# Side-chain preferences at a nanobody interface with OsmY

An aspartate on a β-strand lay at the heart of the site, where two loops of the starting nanobody converged. It belonged to the target, the osmotically inducible protein OsmY from an unclassified *Dyella*. All structures and binding changes described here were computational predictions rather than experimental observations.

Target sequence: MKPSQRGPRDEPGDPAGHAGEQGPRRAQPDDEDILHTICERLAGDADVDASEIDVSVRDGRVLLAGMVPSRQTRRDAEAIAESARGVHEVENRLKVESEDTPPF

Starting nanobody: QVQLVESGGGLVQPRGSLRLSCAASGFLFEYYRMSWYRQAPGKEREMVSTISKGGRSTNYSDSVKGRFTISRDNAKNTVYLHMNSLKPEDTAVYYCNAPNMFDPPWGQGTQVTVSS

Predicted complex (target, then binder):
Amino acid sequence: MKPSQRGPRDEPGDPAGHAGEQGPRRAQPDDEDILHTICERLAGDADVDASEIDVSVRDGRVLLAGMVPSRQTRRDAEAIAESARGVHEVENRLKVESEDTPPF
Amino acid sequence: QVQLVESGGGLVQPRGSLRLSCAASGFLFEYYRMSWYRQAPGKEREMVSTISKGGRSTNYSDSVKGRFTISRDNAKNTVYLHMNSLKPEDTAVYYCNAPNMFDPPWGQGTQVTVSS
Repeated sequence: MKPSQRGPRDEPGDPAGHAGEQGPRRAQPDDEDILHTICERLAGDADVDASEIDVSVRDGRVLLAGMVPSRQTRRDAEAIAESARGVHEVENRLKVESEDTPPF
Repeated sequence: QVQLVESGGGLVQPRGSLRLSCAASGFLFEYYRMSWYRQAPGKEREMVSTISKGGRSTNYSDSVKGRFTISRDNAKNTVYLHMNSLKPEDTAVYYCNAPNMFDPPWGQGTQVTVSS
């Protein structure tokens, strides 16, 4: 009945990058912070082409759209989005390329 | 706060070329897919091309495929549309927008007129 619940405490901090990202902890990130976090984490995943995944954020709700090569990649992208601080819901509309192409 | 400013339109003869530019500000441009749209008088606005946020994937409507090229420069927050082999049916106001942004504003657009 209930969807997966996530509290703010379970979220990792700002993504690691090429610059120092050790900032003070914040109470709640805005949608732009959430977008930045998700996009940077997707880009850091070797199995995901983040440039082909469209991420939209509104009021802590995340929509994932685009094409991915496998169900595993689809699940990995959803997990990354769910882990970001401030995310309340993830709608996964990613399509799997092997499943959405008719065989010939 | 979000602004999109299209430019580069004009009057051109058939088979001519134009390059449109869209200068973006007020948002994290590099995280958004960008698209070009056009709207001819009396018609609905239609997407003509789209480019992924990293610039590696592009797509085009059938009506412009092979004639138009979309590109972007994330350092300049700018998306471009290079239009070749222009036809009178390409006459429209051209707009850029970020289709995955919630409630994206529209710019004023840039008029492209292909004379006969």

Numbering ran sequentially along each chain, without an antibody scheme. At the outset, the binder's CDR1 lay against the target helix bearing Glu32, Leu35, His36 and Cys39, while CDR2 met the stretch from Asp49 to Ile53. CDR3 followed the strand from Asp54, the aspartate also reached by CDR1, to Arg58.

## CDR2 and the short helix

The first trial introduced K53V, and next to the incumbent, then the starting design, the variant was predicted to bind far worse. The binder's Lys53 had hydrogen-bonded to the backbone of target Ala50 and Ile53 and rested against Ser51. With valine, no reliable binding arrangement emerged, plausibly because this short side chain lacked both reach and a hydrogen-bond donor.

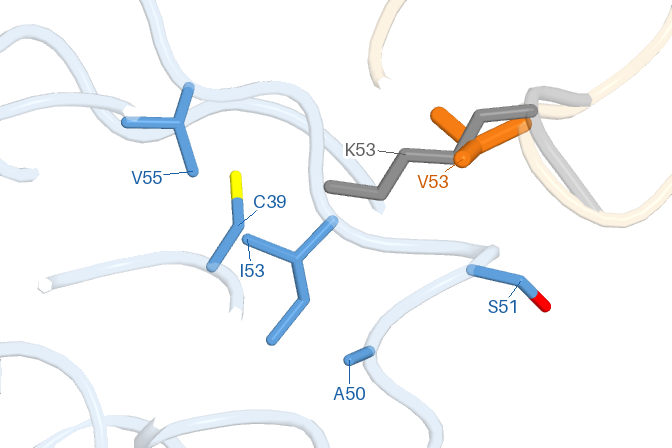
K53V laid onto the earlier design's pose, with the old side chain in gray, the new in orange, and target Cys39, Ala50, Ser51, Ile53 and Val55 in blue. Here and below, any dashes link polar atoms that lie close in one sampled model; the text goes by what most predictions agree on, which may be fewer bonds.

S52N was evaluated next and gave a tighter predicted binder than the incumbent. The binder's Ser52 had hydrogen-bonded to target Glu52. Asparagine kept that bond and added one to the backbone of target Ser51, suggesting that its longer amide could bridge the two residues. S52N was carried forward.

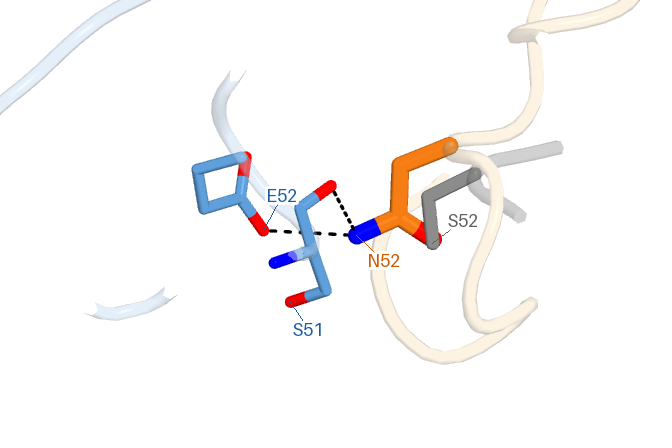
S52N beside target Ser51 and Glu52.

## The flanks and the central strand

F27N was set against the incumbent, and the predicted advantage in binding went to the incumbent. Phenylalanine and asparagine alike only grazed target Glu32. Elsewhere, the binder's Thr50 lost its packing against target Phe104, but the contacts at the substituted position did not explain the decline.

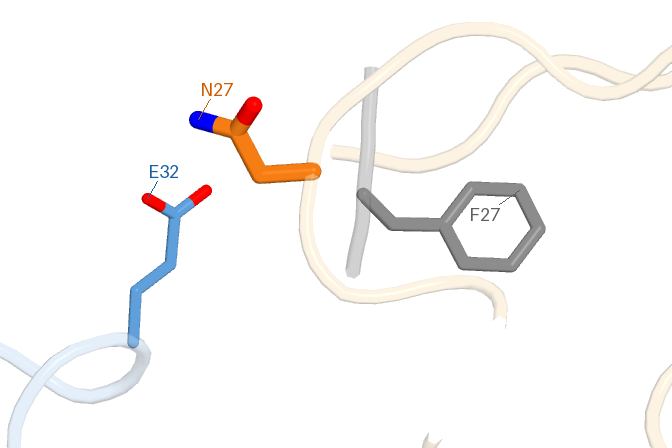
F27N near target Glu32.

The computed effect of N100I on affinity was strongly detrimental. In CDR3, Asn100 had packed against and hydrogen-bonded to target Asp54, and had also made a backbone hydrogen bond to target Ser56. The isoleucine variant could not be placed on the target with confidence. A branched hydrocarbon was probably a poor substitute for an amide beside a carboxylate.

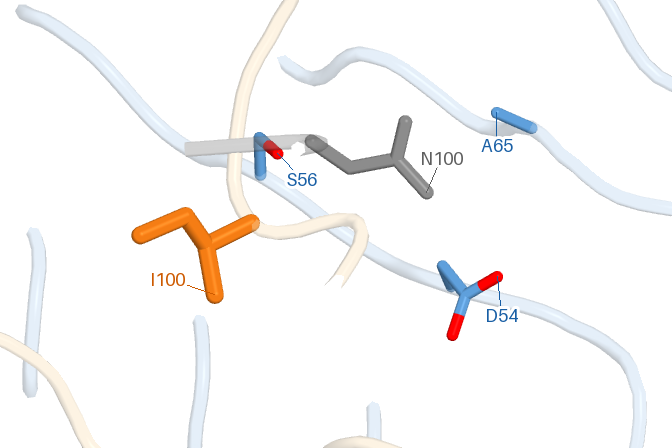
N100I with target Asp54, Ser56 and Ala65.

Modeling suggested that, upon N59D, the binder roughly retained its affinity. Either side chain at this CDR2 position lay against target Phe104, a contact apparently indifferent to the added charge. The incumbent kept Asn59.

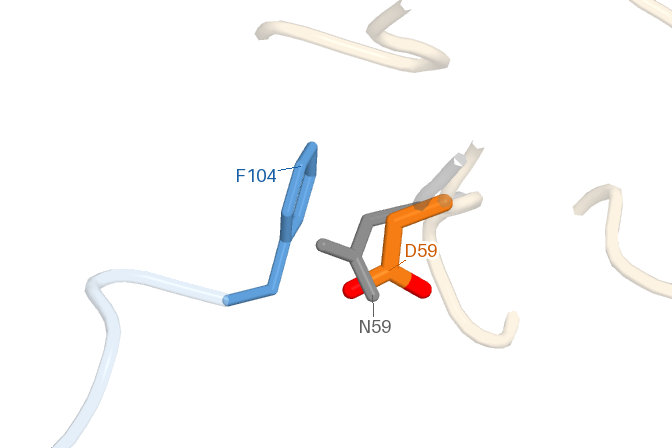
N59D beside target Phe104.

## Around target Ser51 and Asp54

Judged against the incumbent, the R33F variant had a firmer predicted hold on the target. In CDR1, Arg33 had packed against target Asp54 and formed a salt bridge with it. Phe33 instead lay across target Glu52, Ile53 and Asp54, with a backbone hydrogen bond to the last. Exposed salt bridges compete with water and often contribute little, so the broader packing may have outweighed the loss of both the ion pair and a hydrogen bond from binder Arg56 to target Ser51. R33F was adopted.

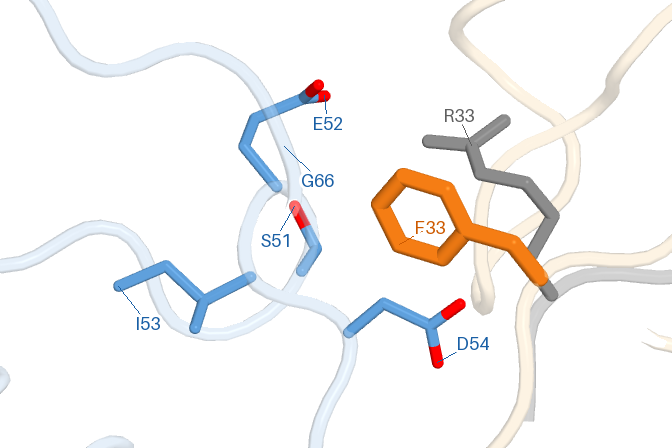
R33F with target Ser51, Glu52, Ile53, Asp54 and Gly66.

Next to this new incumbent, the G54N variant was predicted to bind better. Gly54 in CDR2 had made no persistent contact, and asparagine only brushed target Ser51. So light a touch hardly explained the gain, although replacing a flexible glycine might have steadied the loop. G54N joined the incumbent.

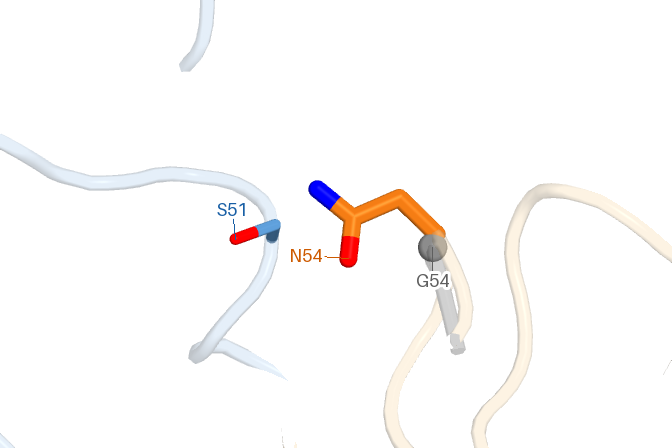
G54N near target Ser51.

The next trial evaluated R56K, which gave a binder expected to be about as tight as the incumbent. Arg56 in CDR2 had formed a salt bridge with target Asp49 in the starting design, but by now it had no lasting partner. Lysine found none either, consistent with a neutral exchange, and arginine stayed.

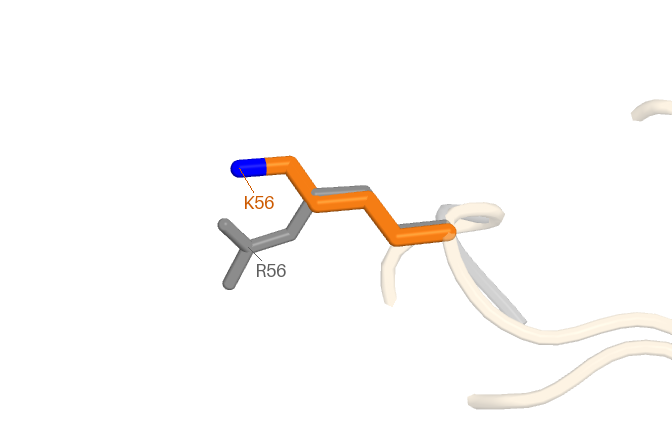
R56K, with no target residue close enough to be drawn.

Between N100Y and the incumbent, the modeled binding advantage lay with the incumbent. Tyrosine preserved the packing against target Asp54 and Ala65 and the backbone bond to Ser56, but lost the hydrogen bond to Asp54. Elsewhere, binder Phe33 reached target Gly66, and binder Lys53 and Asn54 gained hydrogen bonds to target Ser51, while binder Tyr31 stopped packing against target His36. Taken with N100I, this suggested that a compact amide able to bond to Asp54 suited the position better than added bulk.

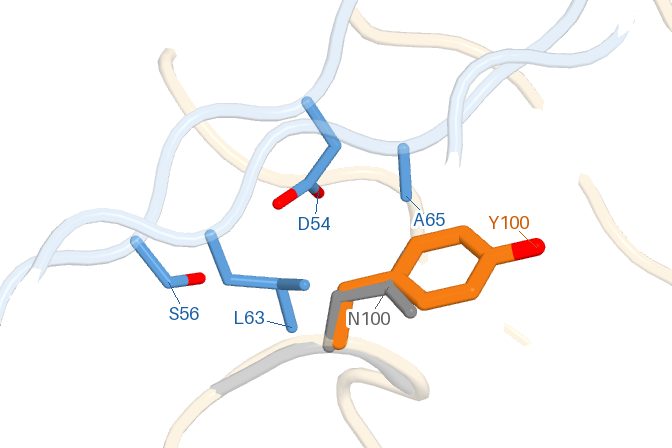
N100Y with target Asp54, Ser56, Leu63 and Ala65.

## Aromatic residues of CDR1 and CDR3

The predicted effect of Y31E on affinity was severely detrimental. The binder's Tyr31 had lain against Leu35, His36 and Cys39 of the target helix and hydrogen-bonded to His36. Glutamate made no stable contact, and the nanobody shifted, with its Leu28 and Tyr32 also losing their packing on the helix. New contacts, including a salt bridge from binder Lys53 to target Asp54, did not compensate. The ring had probably anchored CDR1 on a largely nonpolar patch ill suited to a carboxylate.

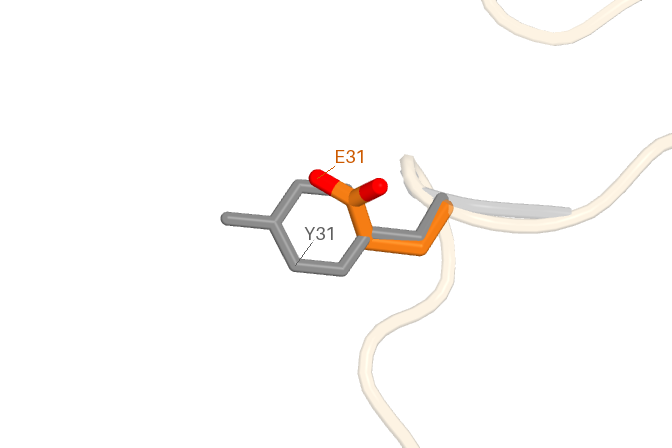
Y31E, with the old binder laid onto the new pose and no target residue close enough to be drawn.

Modeling suggested that, upon F102P, the binder lost much of its affinity. Phe102 in CDR3 had spread over target Ser56, Val57, Arg58, Arg61 and Leu63, whereas proline reached only Arg58. The lost coverage was a likely cause, though proline might also have constrained the loop.

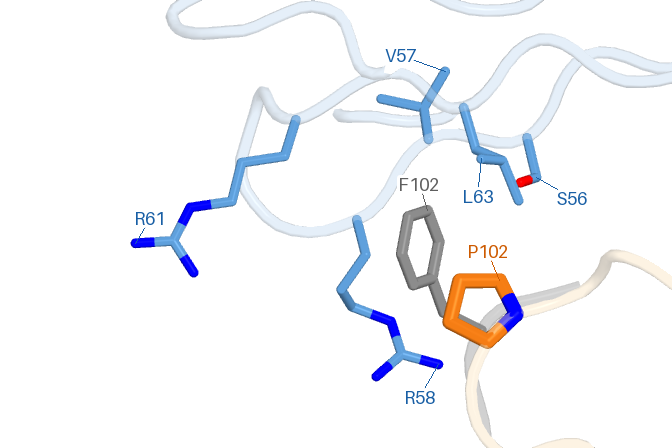
F102P with target Ser56, Val57, Arg58, Arg61 and Leu63.

Judged against the incumbent, the F102L variant had a far looser predicted hold. Leucine retained only target Arg58 and Leu63, and binder Lys53 no longer rested against target Ser51. Because leucine lacked proline's backbone restriction yet also fared badly, the patch appeared to need the broad, flat ring, with hydrophobicity alone being insufficient.

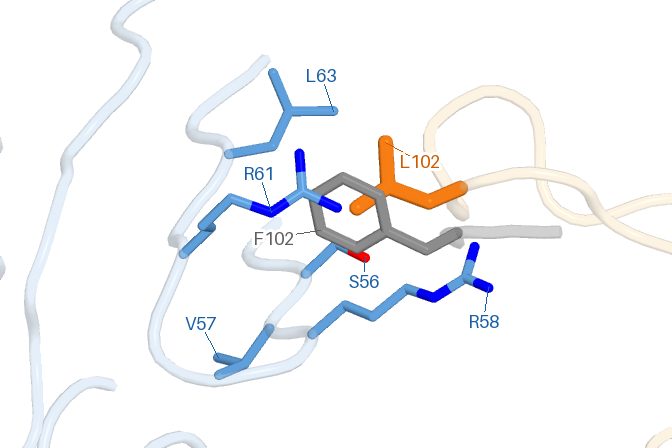
F102L with target Ser56, Val57, Arg58, Arg61 and Leu63.

Next to the incumbent, the Y32V variant was predicted to bind about equally well. The binder's Tyr32 had packed against target Leu35, while valine merely skimmed target Asp54 and Val55. This ring seemed dispensable, perhaps because binder Leu28 and Tyr31 also covered Leu35. The substitution was not retained.

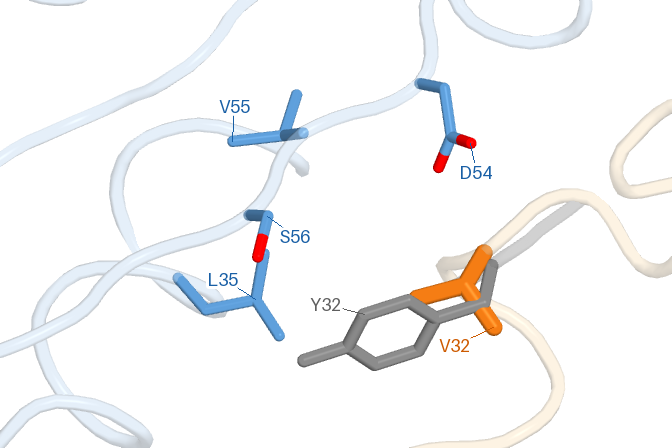
Y32V with target Leu35, Asp54, Val55 and Ser56.

When F27L was evaluated, the resulting binder was computed to be about as tight as the incumbent. Neither side chain touched the target consistently. Binder Lys53 and Asn54 gained hydrogen bonds to target Ser51, while binder Leu28 lost its packing against target Leu35. Read alongside F27N, the result hinted that a hydrophobic residue here supported the shape of CDR1. Phe27 remained.

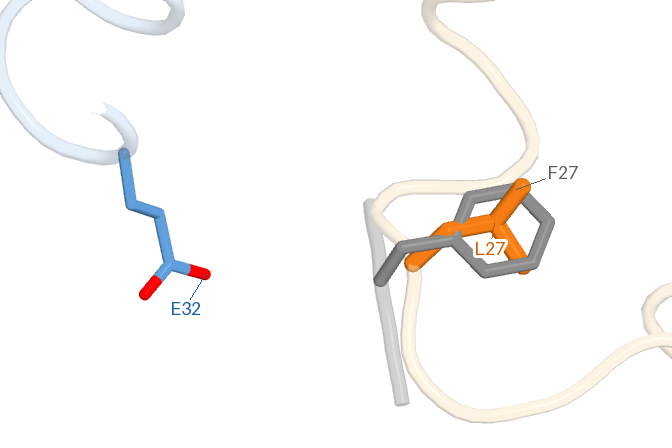
F27L near target Glu32.

## Around target Glu52 and Leu35

The reversion N52S was set against the incumbent, which held a large predicted advantage in binding. The binder's Asn52 had hydrogen-bonded to target Glu52 and the Ser51 backbone, but serine scarcely reached either. A new bond from binder Ser57 to Glu52 did not make up the difference. This supported the earlier inference about the amide's reach, now in a background containing R33F/G54N.

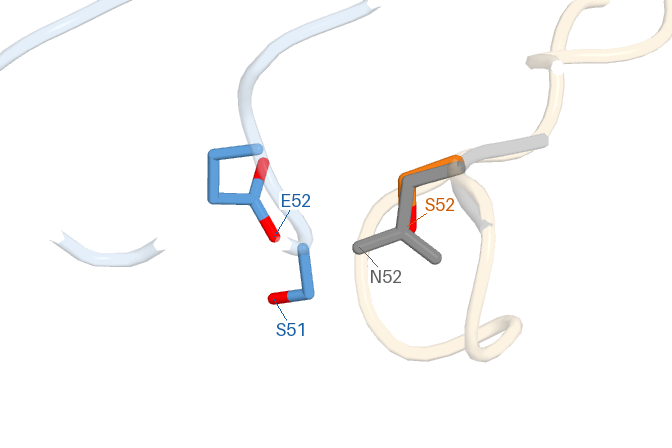
N52S beside target Ser51 and Glu52.

The expected effect of S57M on affinity was strongly detrimental. Ser57 in CDR2 had made only glancing contact with target Glu52, and methionine packed against it. No lost contact explained the result, although a bulky nonpolar group might have crowded the carboxylate or shielded it from water.

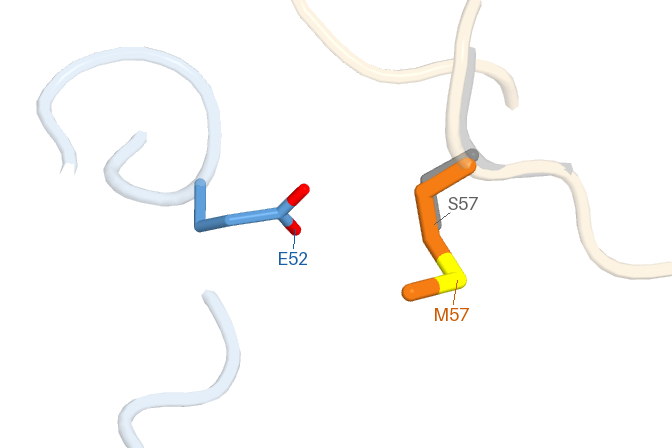
S57M beside target Glu52.

Modeling suggested that, upon Y32F, the binder kept about the same affinity. Phenylalanine maintained the packing against target Leu35 and also reached target Ser56. As with Y32V, the tyrosine hydroxyl appeared unnecessary, and the incumbent was left unchanged.

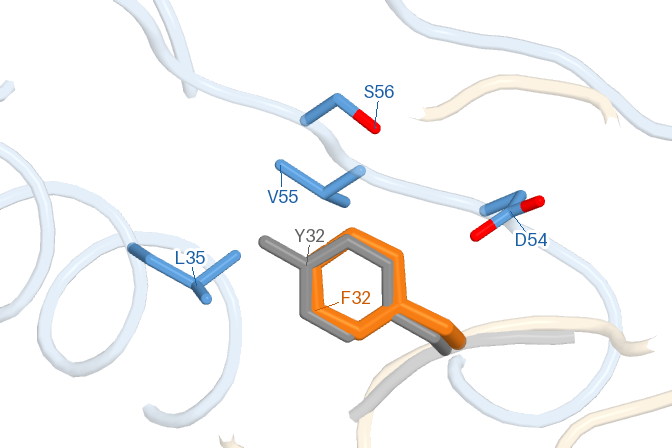
Y32F with target Leu35, Asp54, Val55 and Ser56.

## The interface as a whole

The best design overall carried R33F/S52N/G54N. It was predicted to bind far better than the starting nanobody, and its interface was modeled with confidence.

Final nanobody: QVQLVESGGGLVQPRGSLRLSCAASGFLFEYYFMSWYRQAPGKEREMVSTINKNGRSTNYSDSVKGRFTISRDNAKNTVYLHMNSLKPEDTAVYYCNAPNMFDPPWGQGTQVTVSS

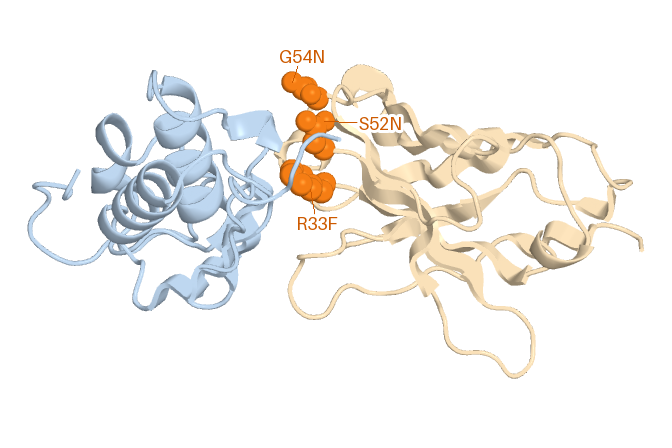
The final complex, with the target in pale blue, the binder in pale orange and the R33F/S52N/G54N side chains as orange spheres.

The predictions favored a binder that combined aromatic packing with well-placed hydrogen-bond donors. The packing came chiefly from Tyr31 on the target helix, Phe33 across target Glu52 to Asp54, and Phe102 on the strand surface around target Arg58 and Leu63. The preferred donors were Asn52 for target Ser51 and Glu52, the long Lys53 for the backbone of target Ala50 and Ile53, and the compact Asn100 for target Asp54. The binder's Asn54 also helped, for unclear reasons, while the salt bridge from its Asp103 to target Arg58 went untested.

Binder positions 32, 56 and 59 tolerated the substitutions tried, and position 27 accepted leucine but fared worse with asparagine. The predictions disfavored giving up the rings at binder positions 31 and 102, shortening the side chains at 52 and 53, and placing larger, more hydrophobic residues at 57 and 100, beside the target's carboxylates.